Client: A phenylalanine on one of the target's helices, with leucines and charged residues nearby, marks this site. The target is a bacterial RNA polymerase sigma factor 70 region 4 type 2 domain-containing protein.

Target sequence: MKLDSETQSLIVSAKLGNEGAINNLFARYQSRILRIVRLRLHSGLRQKLRLQSMDTVQEVFVYAFQHLKDFEPKSQGHFLNWLAKKVEHYICDRLDYVGRAKREAPAGEISMDQEVEPSTDTSQRKLQIKDDGTTPSQFAVKQEREQLIDSLLDLLDPEQKELIIKRDLEELTFAEMGELLGKTEDAVRKQYCRAFKKLLELSEEKLKPVLAEETFRRFKDGF

Starting minibinder, 64 residues: MDEFREIFEEIMASGDPDLALIASAALIVLLKEREGVSEDEAFDRFMRLREEFERERERRRRRR

The predicted pose of the binder on its target:
Amino acid sequence: MKLDSETQSLIVSAKLGNEGAINNLFARYQSRILRIVRLRLHSGLRQKLRLQSMDTVQEVFVYAFQHLKDFEPKSQGHFLNWLAKKVEHYICDRLDYVGRAKREAPAGEISMDQEVEPSTDTSQRKLQIKDDGTTPSQFAVKQEREQLIDSLLDLLDPEQKELIIKRDLEELTFAEMGELLGKTEDAVRKQYCRAFKKLLELSEEKLKPVLAEETFRRFKDGF
Amino acid sequence: MDEFREIFEEIMASGDPDLALIASAALIVLLKEREGVSEDEAFDRFMRLREEFERERERRRRRR
Repeated sequence: MKLDSETQSLIVSAKLGNEGAINNLFARYQSRILRIVRLRLHSGLRQKLRLQSMDTVQEVFVYAFQHLKDFEPKSQGHFLNWLAKKVEHYICDRLDYVGRAKREAPAGEISMDQEVEPSTDTSQRKLQIKDDGTTPSQFAVKQEREQLIDSLLDLLDPEQKELIIKRDLEELTFAEMGELLGKTEDAVRKQYCRAFKKLLELSEEKLKPVLAEETFRRFKDGF
Repeated sequence: MDEFREIFEEIMASGDPDLALIASAALIVLLKEREGVSEDEAFDRFMRLREEFERERERRRRRR
């Protein structure tokens, strides 16, 4: 899928060092990229990432965006894939170092050593409301859906999970996935279809309770 | 089928990948229950609908 014109304009400005453009790219993509990264991280690092302050997360993204000058995205999928890889790399370096130090001090549950990194106390961390008109109640339901979907993705074989991430979250085409994976487009399409079918089989009973009752009724009433 | 396509496309256009996944699961279940088709056929119909939506979305992004 081709980059939209607004994103393309922001990338050009960000390559020139425009801080406003960098902040705009962060605001536009941080939620999707963080989710992709969490799905690729093991559970320990995933939990540490979830508890980081927004300031820390933003610093990681700013650092990743400084490497835009070395990258020419051909599509939305290439951009999201590249950005997710950069952010994952920097998060692993930052949080894995903390993980090693914790392992040397064998504390049982890691839940929360006090953080030593700068953080904005009490910022909007508890609310985590997105500025898209979503109410706090709707946001909590959306978060619960996301967590369930992610747990189902974790039940897939790692290769299958990666196909779903690349196609559905990074928005890569089957042709682009074939280039990245060293496979033909047709082979990737078939492997993706098997992965997606497996995900649906795992989810058949579990997704109905999470699906908003109104959405399910609209499908049923439309039939 | 065509009457369900509109609802599916509306949900896919929302841009929420989780809602899209849940809607896909619901559509496949409804195809199996109402049309009496196998799970494989329901999945094939779902993939065709998704590909049509993606082609239409790409066409709109190429606006002249």

Consultant: All structures and outcomes here are computed, and none is measured. Edited residues are the binder's and their partners are the target's. Each candidate is compared with the parent, the best design so far.

Client: How would D18E with E58V fare? Binder D18 pairs with target R35 and touches I149 near acidic E146, while E58 grazes M1 and K2.

Consultant: Likely worse than the parent. No reliable pose emerges, so contacts cannot explain the loss.

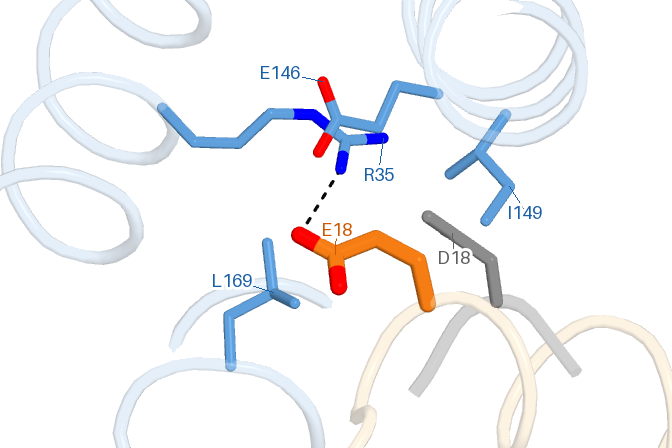
D18E near target R35, E146 and I149, with the old side chain gray, the new orange and target residues blue. The close-ups each come from a single predicted structure, whose polar contacts are dashed; only those that persist from model to model count as bonds in the text.

Client: True or false: F4W with P17D weakens binding. F4 has no steady partner, and P17 rests against L169.

Consultant: True, as predicted. The placement is again uncertain, and either edit could be responsible.

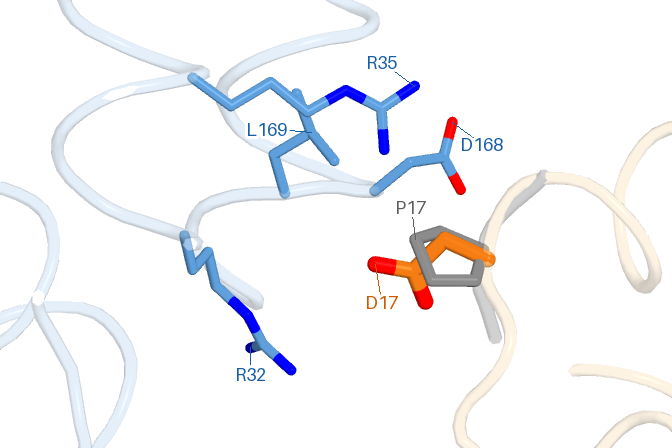
P17D near target R32, R35, D168 and L169.

Client: Say whether D16Q with R50E hurts or helps. D16 pairs with R145. R50, near R167, forms a salt bridge with D168 and a hydrogen bond to Y192.

Consultant: It hurts predicted binding. There is no dependable pose, but giving up both salt bridges and bringing an acid toward target D168 are plausible costs.

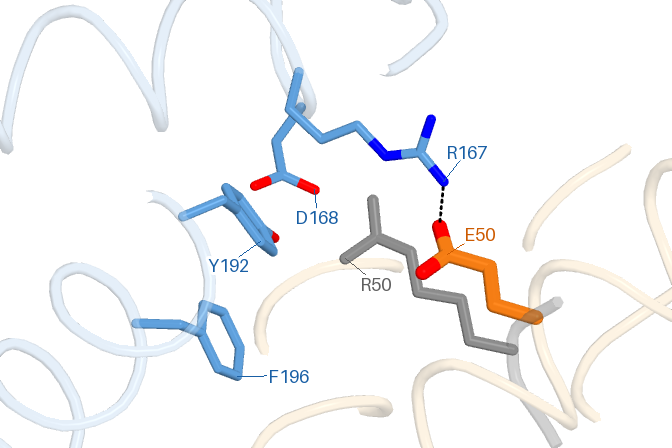
R50E near target R167, D168 and Y192.

Client: After A23G with E58D, does binding go down? A23, in the middle helix, touches F219, and E58 only brushes the target.

Consultant: No, predicted binding goes up, and this becomes the parent. G23 skims T215, D58 has no steady partner, and binder R61 loses a backbone hydrogen bond to target K2. These contacts do not explain the gain, though glycine might allow a closer approach.

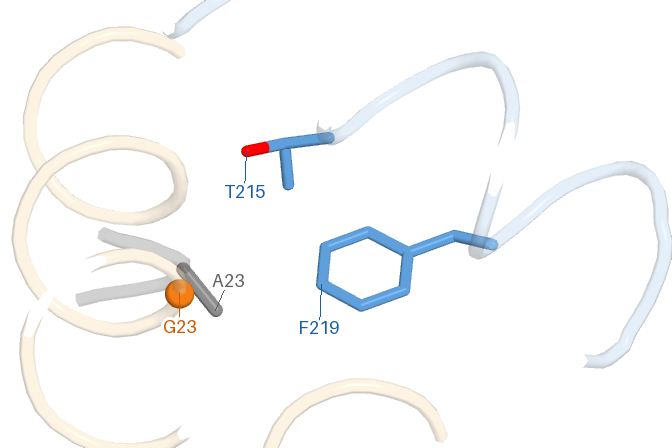
A23G near target T215 and F219.

Client: How would A26G with R50A fare? A26 sits against L211 and T215, and R50 still engages D168 and Y192.

Consultant: Likely worse. G26 only grazes those partners, and A50 loses steady contact. Both edits remove contact surface, and binder D58 ends up near the like charge of target E185.

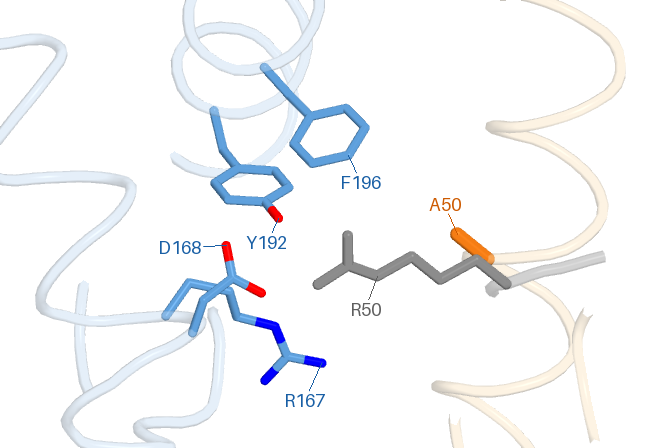
R50A near target D168, Y192 and F196.

Client: True or false: A26T with K32G lowers affinity. A26 has those same partners, and binder K32 currently has none that persists.

Consultant: True in the model. T26 only brushes T215 and F219, and G32 finds no partner. Threonine may fit less well than alanine, or glycine may loosen the helix.

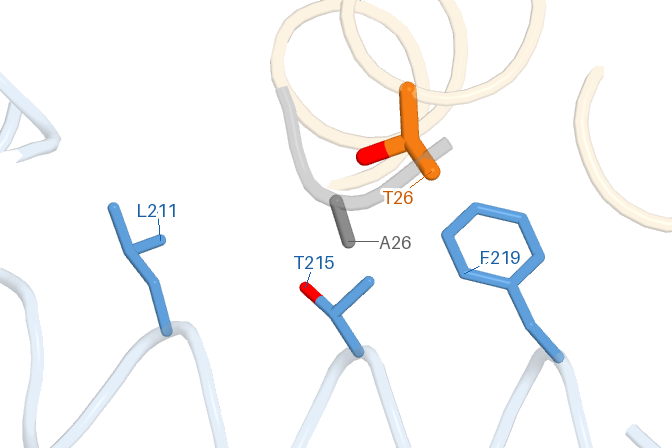
A26T near target L211, T215 and F219.

Client: Does A25F hurt or help? A25, in the middle helix, makes faint contact with L200, S203 and L211.

Consultant: It helps predicted binding and is carried forward. F25 nestles against F196, L199, L200 and S203. This edit stands alone, so it earns the credit. The ring probably fills hydrophobic space that alanine leaves empty, outweighing some contacts lost elsewhere.

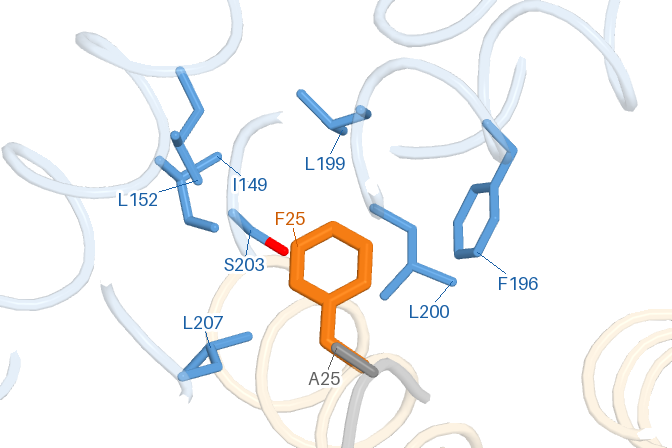
A25F near target F196, L199, L200 and S203.

Client: Does binding drop after L21R with I22S? L21 touches I149, D168 and F196, and I22 touches R145 and I149.

Consultant: Yes, the predicted drop is large, with no trustworthy pose. Charged and polar side chains presumably suit this largely hydrophobic patch poorly.

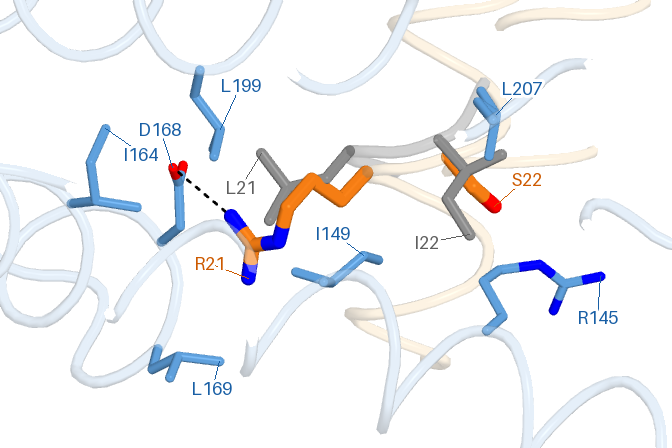
L21R and I22S near target R145, I149 and D168.

Client: How would P17D with G23M fare? P17 lies against target R32 and L169, and G23 skims F219.

Consultant: Likely far worse. D17 gains a salt bridge with target R32 and keeps L169, but sits near acidic E171. M23 only grazes T215. Repulsion or extra bulk could be at fault. P17D has now lost in two pairings, though neither isolates it.

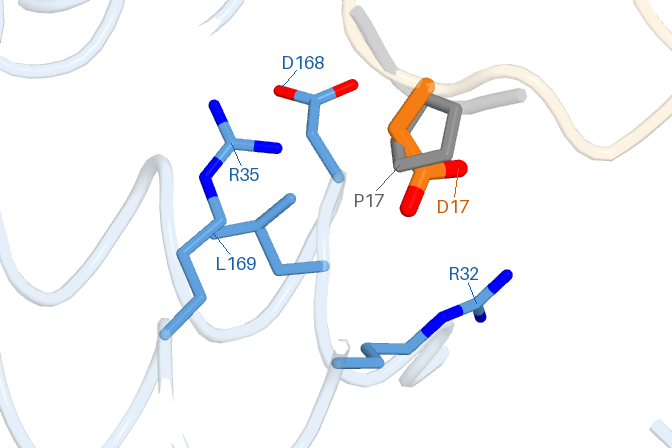
P17D near target R32, D168 and L169.

Client: True or false: L21N with R57F weakens binding. L21 meets I149, D168 and F196, while R57, in the last helix, touches M1.

Consultant: True, and by a wide predicted margin, with no settled pose. Both polar replacements of L21 accompany large losses, suggesting it needs to stay hydrophobic, although each comes with another edit.

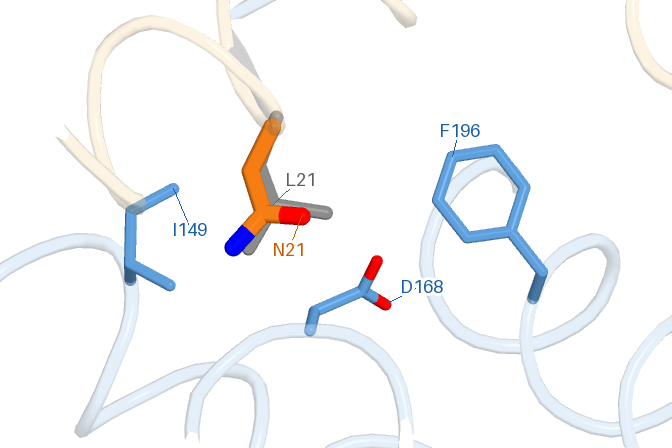
L21N near target I149, D168 and F196.

Client: Say whether M47Q with R50H hurts or helps. M47 touches Y192 and C193. R50 bonds with D168 and Y192, close to positive R167.

Consultant: It helps, by prediction, and both edits enter the parent. The pose shifts: Q47 meets K197, and H50 lies against Y192, C193 and F196. Binder L21 gains L199 and L200, while binder D16 loses its salt bridge. Histidine may offer a ring surface that glutamate and alanine lack, but the credit belongs to the pair.

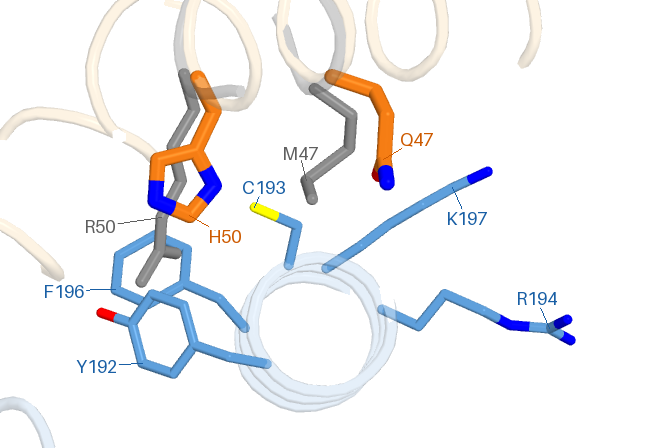
R50H and M47Q near target Y192, C193, F196 and K197, with the old binder laid onto the new pose.

Client: After D18W with R34Q, does binding go down? D18 still pairs with R35 and touches I149, and R34 brushes K220.

Consultant: Yes, it is expected to fall. W18 spreads over R145, L148, I149, V210 and E214, hydrogen bonding to the last, while Q34 has no steady partner. The R35 salt bridge is gone, and binder L19 and I22 lose target R145. The larger side chain may disturb its neighbors' fit.

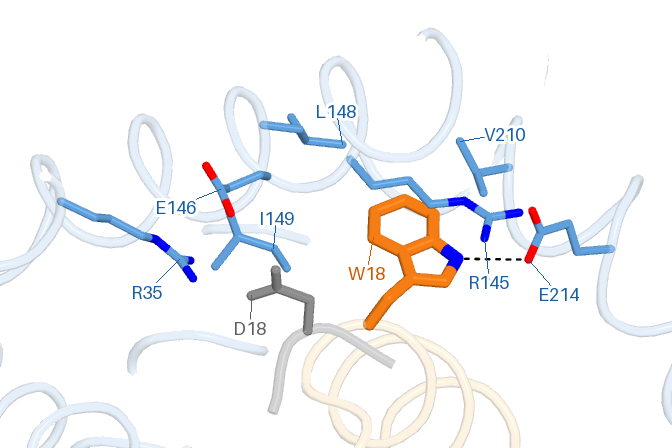
D18W near target R35, R145, I149 and E214.

Client: How would V29K with K32M fare? V29 has no steady partner, and in this parent K32 pairs with E204.

Consultant: Likely better, so both are kept. K29 takes over the E204 salt bridge, M32 has no lasting contact, and binder F25 gains contact with target S203. A lysine one helical turn earlier may reach that acid more comfortably.

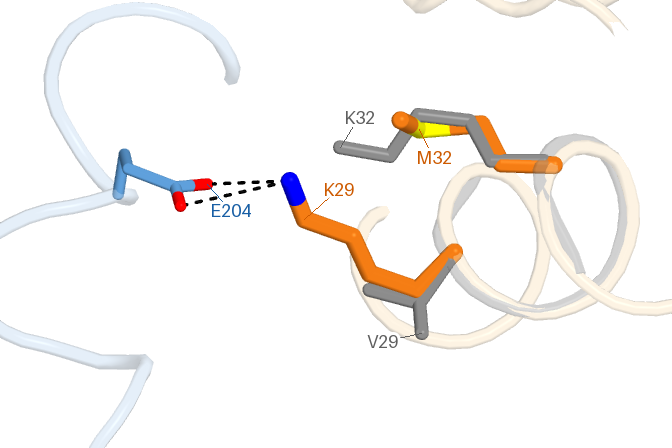
V29K and K32M near target E204.

Client: True or false: I22A with F43V lowers affinity. I22 touches R145, I149 and T215, and F43 covers K197, L200 and E201.

Consultant: True, the modelled loss is large. A22 meets only L211, V43 keeps only K197, and binder K29 loses its salt bridge. Shrinking both hydrophobic side chains probably leaves the interface underfilled.

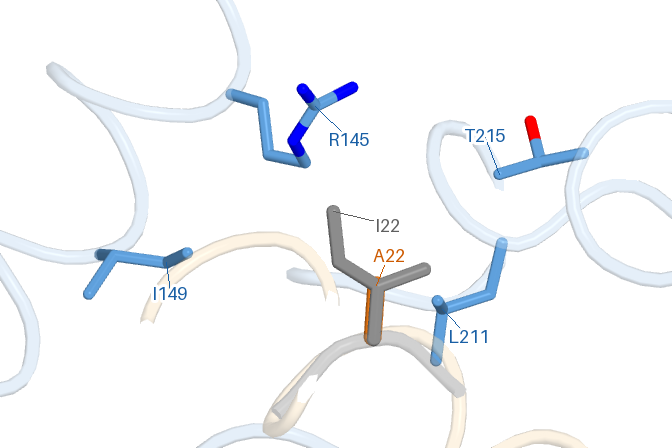
I22A near target R145, I149, L211 and T215.

Client: Do I11L and M12R, in the first helix, hurt or help? I11 touches F219, and M12 has no steady partner.

Consultant: They hurt predicted binding greatly. L11 moves to F223, and R12 gains a salt bridge with D168 and a hydrogen bond to Y192. However, binder F25 loses target S203 and L207, and binder Q47 loses its hydrogen bond to K197. The new bonds may come at the expense of the central fit.

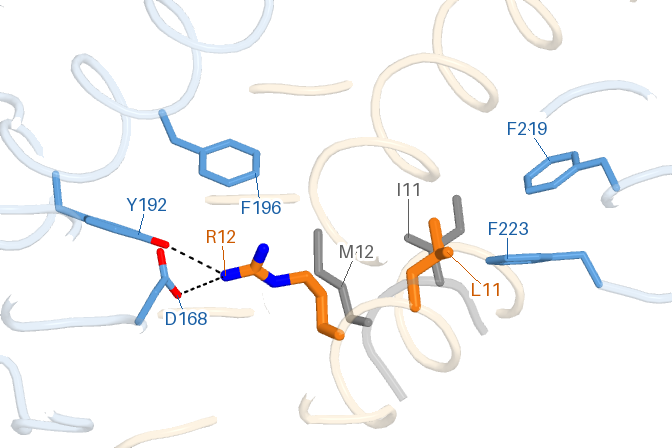
M12R and I11L near target D168, Y192, F219 and F223.

Client: Does binding fall after F25E with Q47E? F25 now lies along S203, E204, L207 and L211, and Q47 hydrogen bonds to K197.

Consultant: Yes, it is predicted to fall. E47 forms a salt bridge with K197 and E25 hydrogen bonds to S203, but E25 also sits near acidic E204. That repulsion and the lost ring probably outweigh the new bonds.

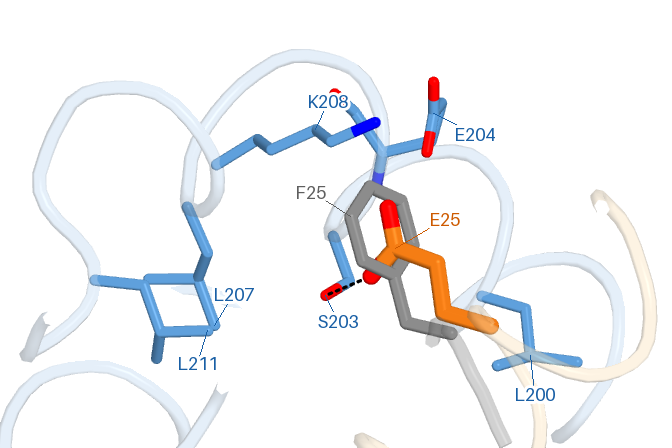
F25E near target S203, E204, L207 and L211.

Client: Which design is best overall?

Consultant: The one carrying A23G, A25F, V29K, K32M, M47Q, R50H and E58D. Its predicted binding is far better than the starting design's, and its interface is modelled with confidence.

Final sequence: MDEFREIFEEIMASGDPDLALIGSFALIKLLMEREGVSEDEAFDRFQRLHEEFERERDRRRRRR

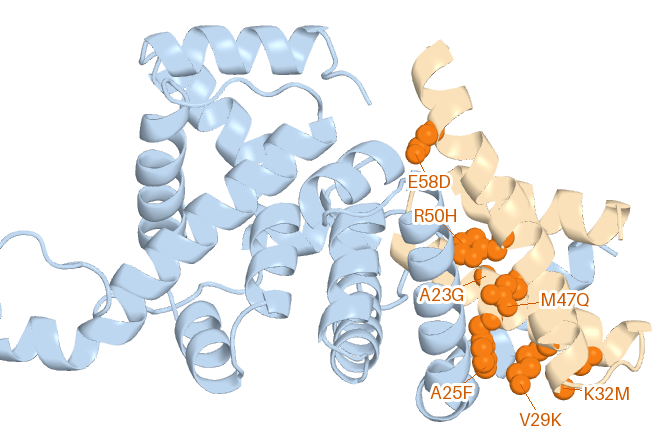
The final complex, with the target pale blue, the binder pale orange and side chains that differ from the start as orange spheres.

Client: So what does this target want from a binder?

Consultant: The predictions favor a hydrophobic center. Binder L21, I22, F25 and F43 cover target I149 and the helical face from F196 to L211, and phenylalanine at 25 has the most direct support. They also favor small residues at binder 23 and 26, glycine and alanine respectively, and H50 against target Y192 and F196, paired with Q47 beside K197.

Around that center they favor complementary charges: binder D18 with target R35, K29 with E204, and E54 and D58 with R167. They disfavor polar or smaller replacements in the center, an acid at binder 17 or 25, and new salt bridges that cost existing hydrophobic contact. Most of this rests on paired edits, so individual roles remain inferences.